The surface this nanobody covers is a patch of helices and a neighbouring proline-rich loop near the end of the target chain. The target is a DUF3106 domain-containing protein from Stenotrophomonas, possibly just one domain of it. All structures and binding effects here are computed, and none is measured.

Target sequence: MGALGLNIPACAWEQLSEAQRESLLAPLRDRWNSADAGQRQRMLSHGQRWQTMSPEERDKARRGLRRFEHMSPEQREQARALFGQMRELPPAQRDALRERWSQMTPEQRKDWVRDNPPPAKPR

Starting nanobody: QVQLVESGGGLVQAGGSLRLSCAASGFTISFGARAWYRQAPGKEREWVAAISNDGDIIKYADSVKGRFTISRDNAKNTVYLQMNSLKPEDTAVYYCYVNYLGAYWGQGTQVTVSA

Predicted structure:
């Protein structure tokens, strides 16, 4: 069913051949094999969190990922900078920063990102 | 109440050096990147450099790259701007700036570079 000559993008995961699944998974295996123990633990935690998410939480996460994928390079840089800074803040301060960001013009956002280099490593 | 105080400005000949300091008070924690801006007579303020809260990520304006160095000492809540190979076009009032959860400017310190 997932073989050559079919509309493969329309196939569910279970309809793909074993070789097709392996091709899609290989980059993840390579990332795991090249990762250090801390990186591997974060990958495991992400997968465990995904498995415990409700359908609504998964939908929210998928919408966020699709929005990020359709951003311009500038928009992606700004999103990374903003979320990098928010991760360092308690919830109330995250809300305050998000609100401040929402009221900024595009030029003010460029200035803010330039004024606020994110830390080198995630916390 | 957040307060930023710049110091270290002065008169220097072209090719010389100055080190500016920006001491912060009123922050309960050392969070927040810090930036330097400058304003020459008759010009708008321009961004010069910024440094992350942990000091590891630094950005410079093209006009100062290789000549200016920003650093911070979080134990003293102070950010520094070491300015080397100064040129007359570096003449300006230099301002320390925090633009994080709120926007706060220092009073400015004058740097004058004579030919």
């Amino acid at each position: 069913m997932g073989a050559l000559g079919l509309n493969i993008p329309a196939c569910a995961w279970e309809q793909l051949s074993e070789a097709q699944r392996e091709s899609l998974l290989a980059p993840l295996r390579d990332r795991w094999n090249s990762a250090d123990a801390g990186q591997r633990q974060r990958m495991l935690s992400h997968g465990q969190r995904w498995q415990t998410m409700s359908p609504e939480e998964r939908d929210k996460a998928r919408r966020g990922l699709r929005r990020f994928e359709h951003m311009s390079p500038e928009q992606r840089e700004q999103a990374r900078a903003l979320f990098g800074q928010m991760r360092e803040l308690p919830p109330a301060q995250r809300d305050a920063l998000r609100e401040r960001w929402s009221q900024m013009t595009p030029e003010q956002r460029k200035d803010w990102v330039r004024d606020n280099p994110p830390p080198a490593k995630p916390r | 109440q957040v307060q930023l105080v710049e110091s270290g400005g002065g008169l220097v000949q072209a090719g010389g050096s100055l080190r500016l300091s920006c001491a912060a008070s009123g922050f309960t924690i050392s969070f927040g990147a810090r930036a330097w801006y400058r304003q020459a007579p008759g010009k708008e303020r321009e961004w010069v450099a910024a440094i992350s809260n942990d000091g590891d990520i630094i950005k410079y304006a093209d006009s100062v790259k290789g000549r200016f160095t920003i650093s911070r000492d979080n134990a003293k809540n102070t950010v520094y701007l070491q300015m080397n190979s100064l040129k007359p076009e570096d003449t300006a009032v230099y301002y320390c700036y925090v633009n994080y959860l709120g926007a706060y400017w220092g009073q400015g310190t004058q740097v004058t570079v004579s030919a």

Numbering runs sequentially along each chain and follows no antibody scheme. Replacements are always in the binder, and the starting nanobody is the first lead.

What does I58T do in CDR2?

Result: The modelled interface improves, and this design becomes the current lead. Neither side chain holds a steady contact with the target, and binder W47 even loses its hydrogen bond to target D115. The contacts do not explain the gain.

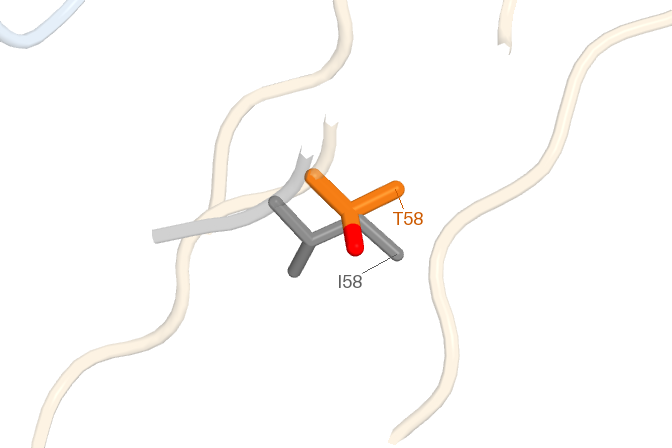
I58T, with no target residue near enough to draw; close-ups show old side chains in gray, new ones in orange and target residues in blue. The close-ups each come from a single predicted structure, whose polar contacts are dashed; some don't hold up in repeat predictions, and the text doesn't count them.

How does the lead respond to G32I in CDR1 with I57G in CDR2?

Result: The pair is predicted to boost binding, and both replacements carry forward. I32 grazes target Q85, while glycine reduces the packing of position 57 on target P117, P119 and A120 to a light touch. Binder I29 now rests on target L89, and binder N53 hydrogen-bonds to the backbone of target G84. Shedding bulk beside the proline-rich loop may let the binder settle differently, though either replacement could be responsible.

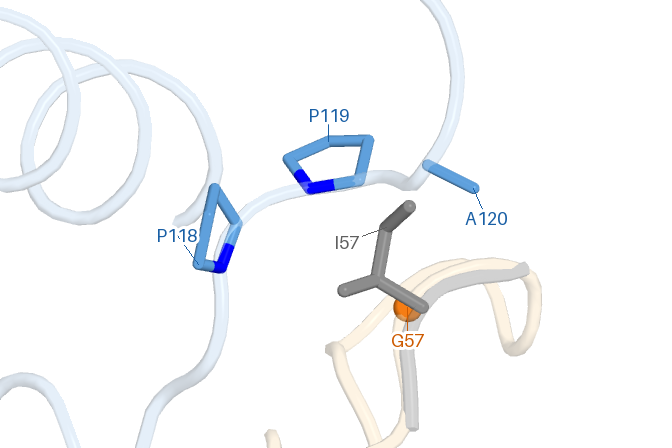
I57G beside target P118, P119 and A120, with the old binder laid onto the new pose.

What follows from D54E in CDR2 and N99V in CDR3?

Result: The modelled interface deteriorates sharply, with no reliable pose, so the lead stands. Binder D54 lies against target P119. Binder N99 hydrogen-bonds to target R100 and D115, with backbone bonds to W112 and N116. Valine has no polar side chain to offer, which makes it the likelier culprit.

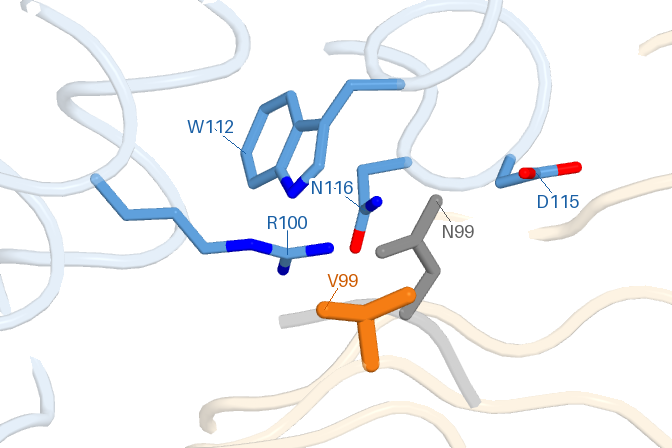
N99V among target R100, W112, D115 and N116, with the variant laid onto the earlier pose.

How do I29T in CDR1 and I51F in CDR2 fare?

Result: They are predicted to diminish binding greatly and are dropped. No dependable pose emerges. In the lead, I29 packs against target E88 and L89, and I51 only brushes P117. Threonine offers less nonpolar surface and phenylalanine needs more room, so either could be the cause.

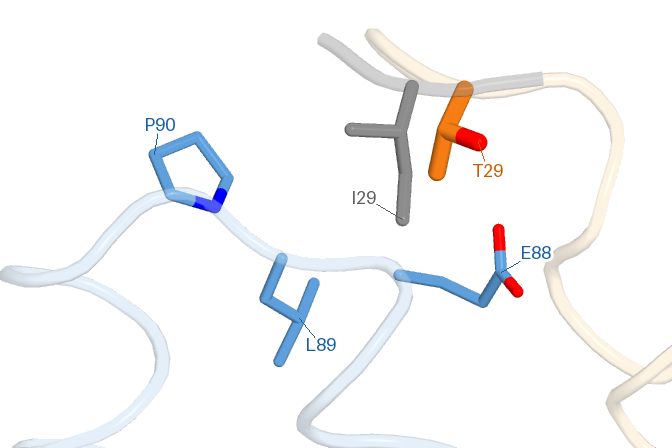
I29T near target E88, L89 and P90.

What happens with L101P in CDR3?

Result: The modelled interface deteriorates, and leucine stays. Its side chain lies on target Q93, A96 and L97, whereas proline makes only a backbone hydrogen bond to target R100. Binder Y100 picks up target L97, but binder N99 and Y100 each lose a backbone bond, and I29 leaves target L89. The rigid ring probably reshapes CDR3 as well as shortening its reach.

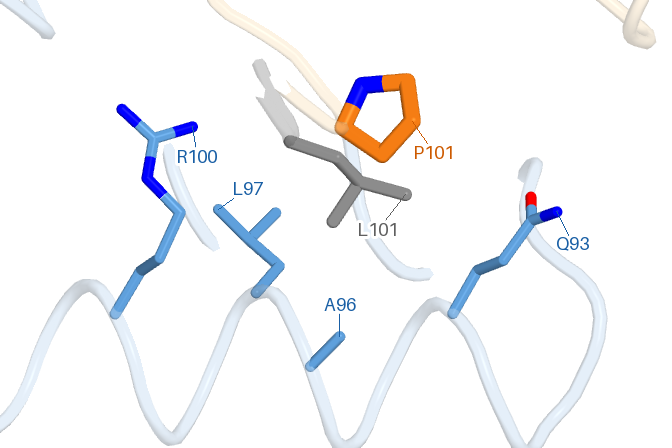
L101P with target Q93, A96, L97 and R100.

What comes of pairing I51V in CDR2 with N99I in CDR3?

Result: Predicted binding is much diminished, no pose can be trusted, and the lead remains. I51V trims a side chain that scarcely meets target P117. N99I removes the amide that bonds to target R100 and D115, and a hydrocarbon seems ill suited to those charged partners, though its effect is not isolated.

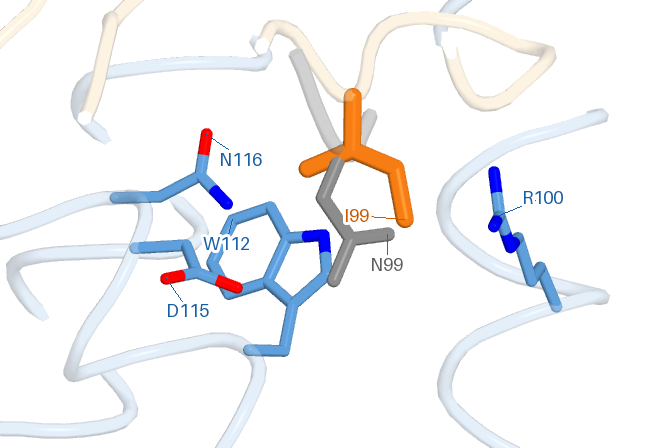
N99I among target R100, W112, D115 and N116.

What about G57I in CDR2 with L101R in CDR3?

Result: The modelled interface deteriorates severely, leaving no credible pose, and neither is kept. Isoleucine returns bulk beside the target's prolines. Arginine puts a positive charge where leucine meets nonpolar target A96 and L97, close to the positive target R100. Both may contribute.

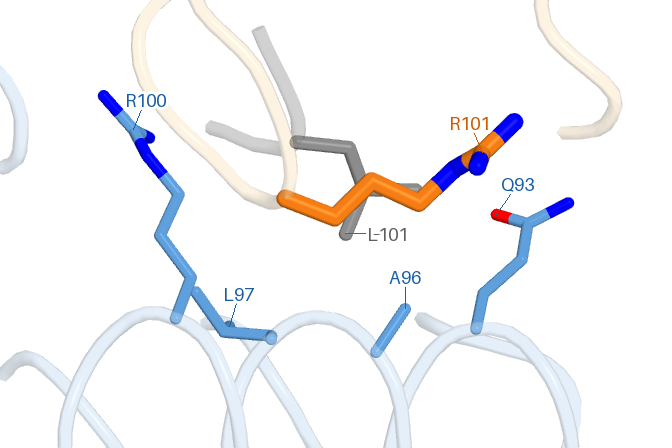
L101R with target Q93, A96, L97 and R100.

How do A50L and D56H, both in CDR2, compare with the lead?

Result: This design is predicted to diminish binding and is set aside. H56 loses a faint contact with target A120. L50 still sits on target D115 and P117, but binder A33 and A35 lose their packing on N116 and D115, and binder Y37 its hydrogen bond to R114. Leucine may prop the surfaces apart.

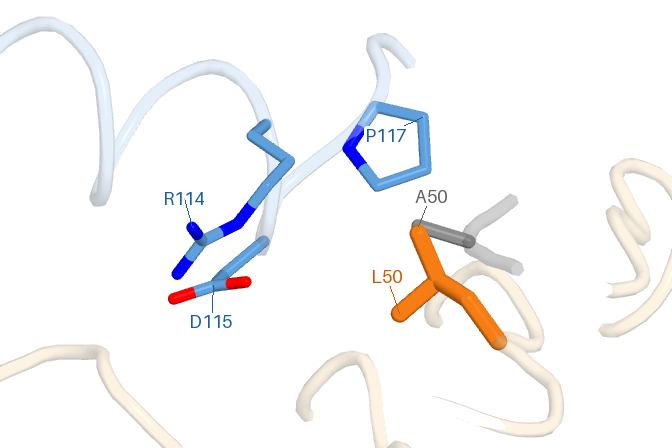
A50L beside target R114, D115 and P117.

What is the effect of D54Y in CDR2 plus L101K in CDR3?

Result: The modelled interface deteriorates, so the lead is unchanged. Y54 trades target P119 for a hydrogen bond to E88 and packing on E88 and R123. K101 only skims target Q93, A96 and R100, and leaves L97. Losing leucine's nonpolar fit may outweigh the new contacts.

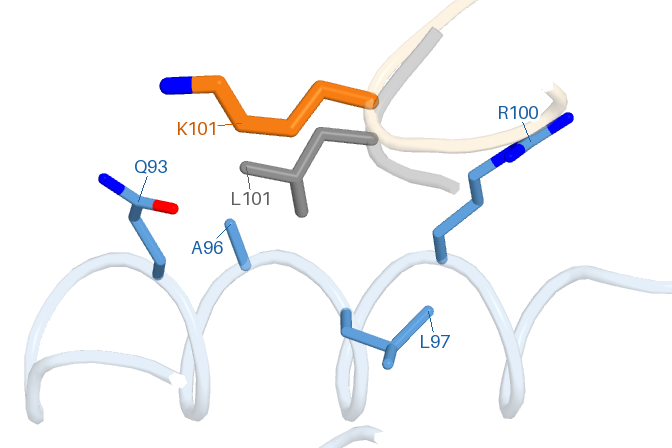
L101K with target Q93, A96, L97 and R100.

What does F31Y do in CDR1?

Result: Predicted binding is essentially unchanged, and phenylalanine is retained. F31 rests on target E88, while tyrosine lightly touches Q85 and E88. The added hydroxyl seems tolerated but finds no steady hydrogen bond.

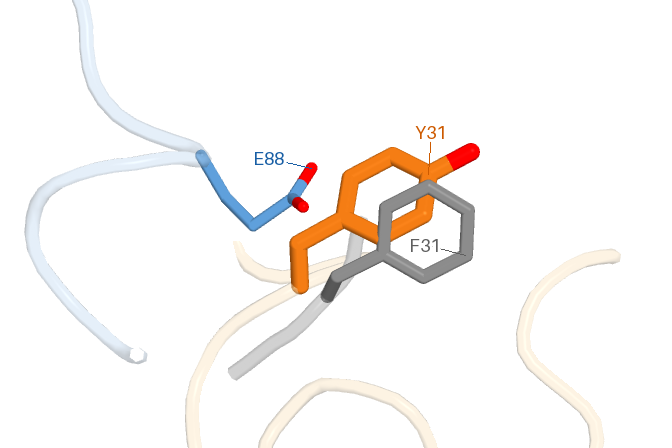
F31Y next to target E88.

What if F31V in CDR1 comes with G57E in CDR2?

Result: The pair is predicted to diminish binding substantially and is discarded. Valine loses the ring's contact with target E88. Glutamate only grazes target P117, P118 and A120, none of which can balance its charge. The two effects cannot be separated.

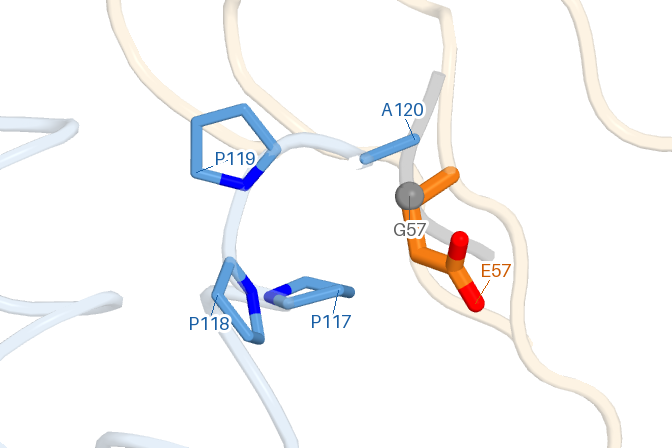
G57E beside target P117, P118, P119 and A120.

How do A50N and N53T play out in CDR2?

Result: The modelled interface deteriorates markedly, with no convincing pose, and the lead holds. Asparagine may crowd the spot where alanine fits against target D115 and P117. Threonine may be too short to keep N53's hydrogen bond to the target G84 backbone.

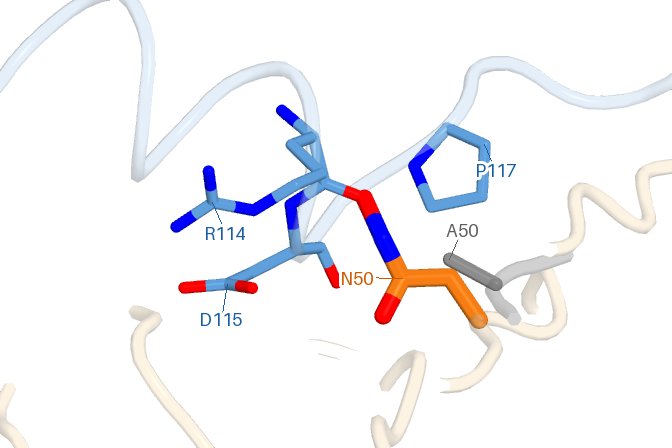
A50N beside target R114, D115 and P117.

What does G57L do by itself in CDR2?

Result: It is predicted to diminish binding, so glycine stays. Leucine packs on target P117 and P118, and binder Y100 gains hydrogen bonds to Q85 and W112. However, binder I29 loses target L89 and binder N53 loses G84, the very contacts that arrived with G32I and I57G. Bulk here appears to cost contacts elsewhere.

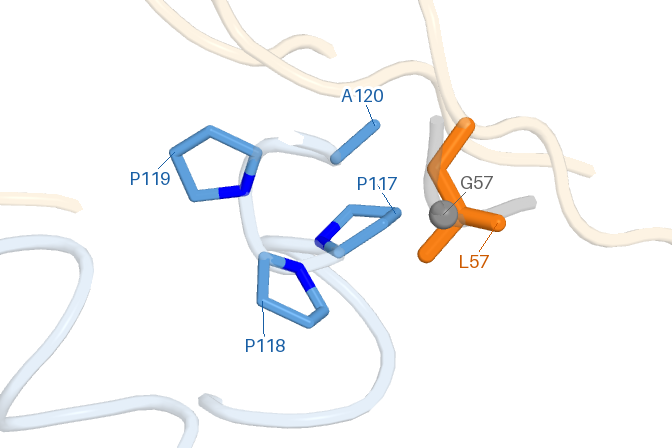
G57L beside target P117, P118, P119 and A120.

Where does G57I in CDR2 with N99Y in CDR3 leave the design?

Result: Predicted binding diminishes steeply, no reliable pose is found, and both are rejected. Position 57 again gains bulk by the target's prolines. Tyrosine can form hydrogen bonds, but is probably too large to copy asparagine's links to target R100 and D115.

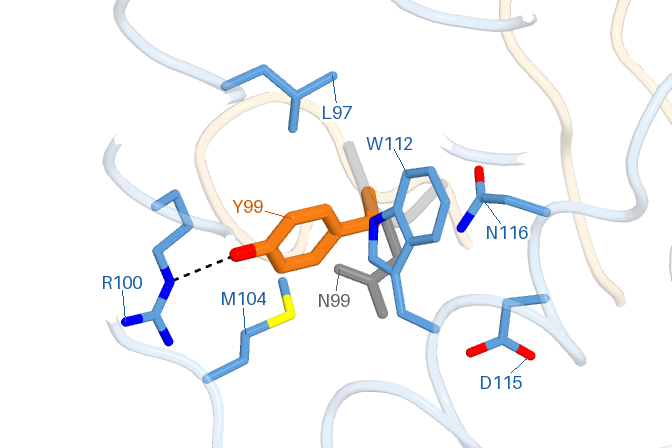
N99Y among target R100, W112, D115 and N116.

What do K59N in CDR2 and G102P in CDR3 bring?

Result: The modelled interface deteriorates greatly, and the lead is kept. K59 forms a salt bridge with target E77 and packs on P117, whereas the shorter, neutral asparagine merely brushes R114 and P117. Proline gives up glycine's light contact with target R100 and may constrain CDR3. Either change could account for the loss.

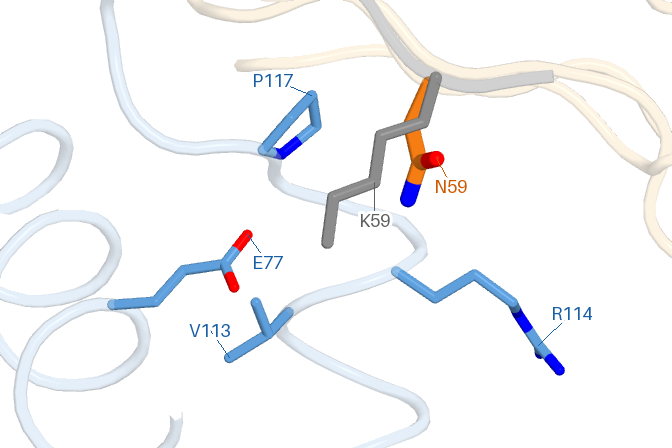
K59N with target E77, V113, R114 and P117.

How does the lead take I29A in CDR1 and S52E in CDR2?

Result: They are predicted to diminish binding severely, yield no trustworthy pose, and are not adopted. Alanine removes most of the side chain covering target E88 and L89. Glutamate puts a long, charged group where the small serine meets target P117. Both are plausible causes.

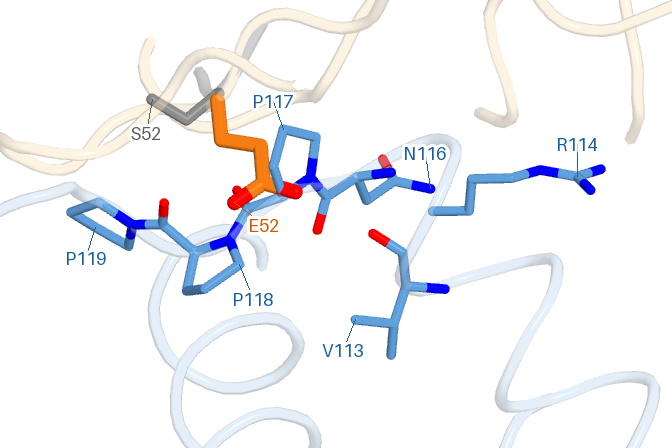
S52E near target N116, P117, P118 and P119, with the variant laid onto the earlier pose.

What happens with A33G in CDR1 and N53F in CDR2?

Result: The pair is predicted to boost binding, and this design becomes the current lead. Position 33 exchanges packing on target N116 for a backbone hydrogen bond to it. F53 gives up asparagine's bond to target G84 and spreads across G84, Q85, E88 and P119, while binder F31 gains a backbone bond to Q85. The ring may bridge helix and loop while glycine allows a closer approach, but the credit cannot be divided.

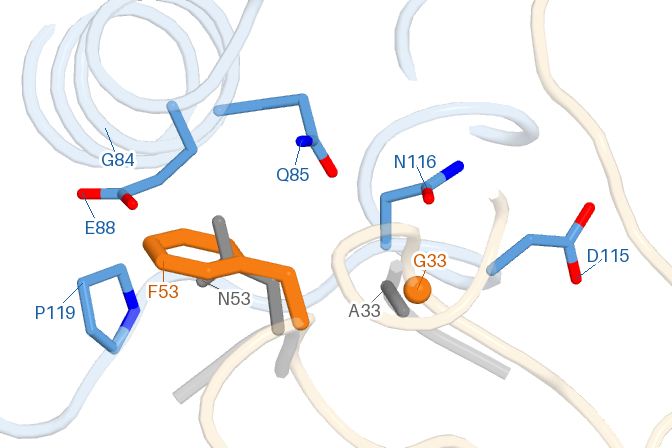
N53F and A33G with target G84, Q85, E88, N116 and P119.

What results from A35R in CDR1 and D54W in CDR2?

Result: The modelled interface deteriorates sharply, and neither carries forward. Where A35 simply packs on target D115, arginine forms a salt bridge but also nears the like-charged R114. W54 extends from target P119 to G84, E88, P118 and R123. The pose shifts, and despite new hydrogen bonds elsewhere, binder Y37 loses its bonds to target R114 and D115, and binder F31 its bond to Q85. The larger side chains seem to gain contacts by displacing established ones.

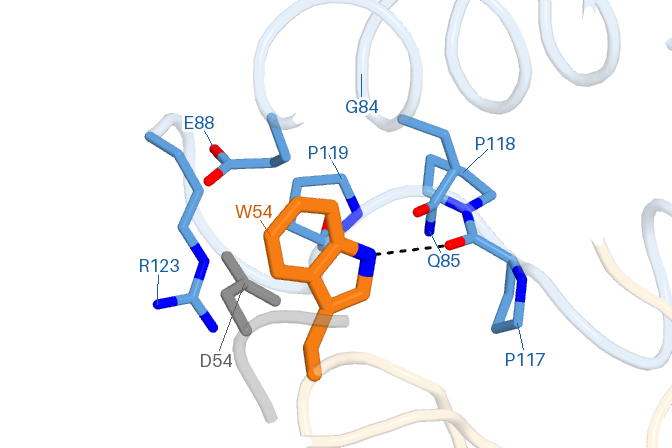
D54W with target G84, E88, P117, P118, P119 and R123.

The best design overall carries G32I, A33G, N53F, I57G and I58T. Its modelled interface improves greatly on the start, although confidence in that interface is moderate.

Final nanobody: QVQLVESGGGLVQAGGSLRLSCAASGFTISFIGRAWYRQAPGKEREWVAAISFDGDGTKYADSVKGRFTISRDNAKNTVYLQMNSLKPEDTAVYYCYVNYLGAYWGQGTQVTVSA

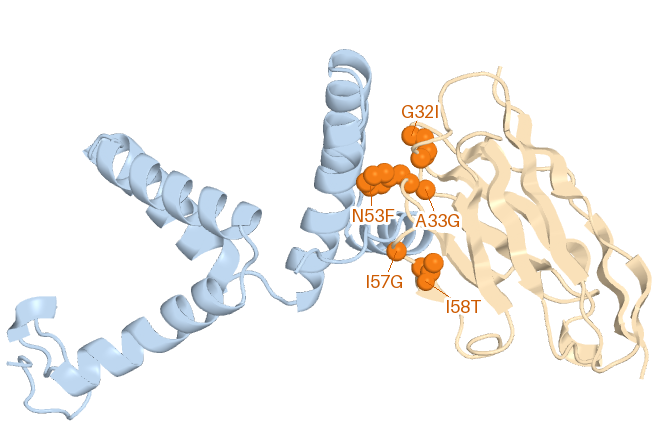
The final complex, with the target pale blue, the binder pale orange and side chains that differ from the start as orange spheres.

The predictions favor a polar centre around target R100, R114 and D115, served by the hydrogen bonds of binder N99 and Y37. They favor small binder residues at 33, 35, 50 and 52, against target D115, N116 and P117, and glycine at 57 beside the prolines. On the helical side, they favor aromatic rings at binder 31, 53 and 100, leucine at 101 against target A96 and L97, and a positive binder K59 facing target E77.

They disfavor leucine at binder 57 and proline at 101, each tested alone. Paired replacements also suggest, less firmly, avoiding charge at 101, shrinking I29, losing the amide at 99, or enlarging 35, 50 and 52. On this surface, the predictions favor added contacts when the existing hydrogen-bond network survives them.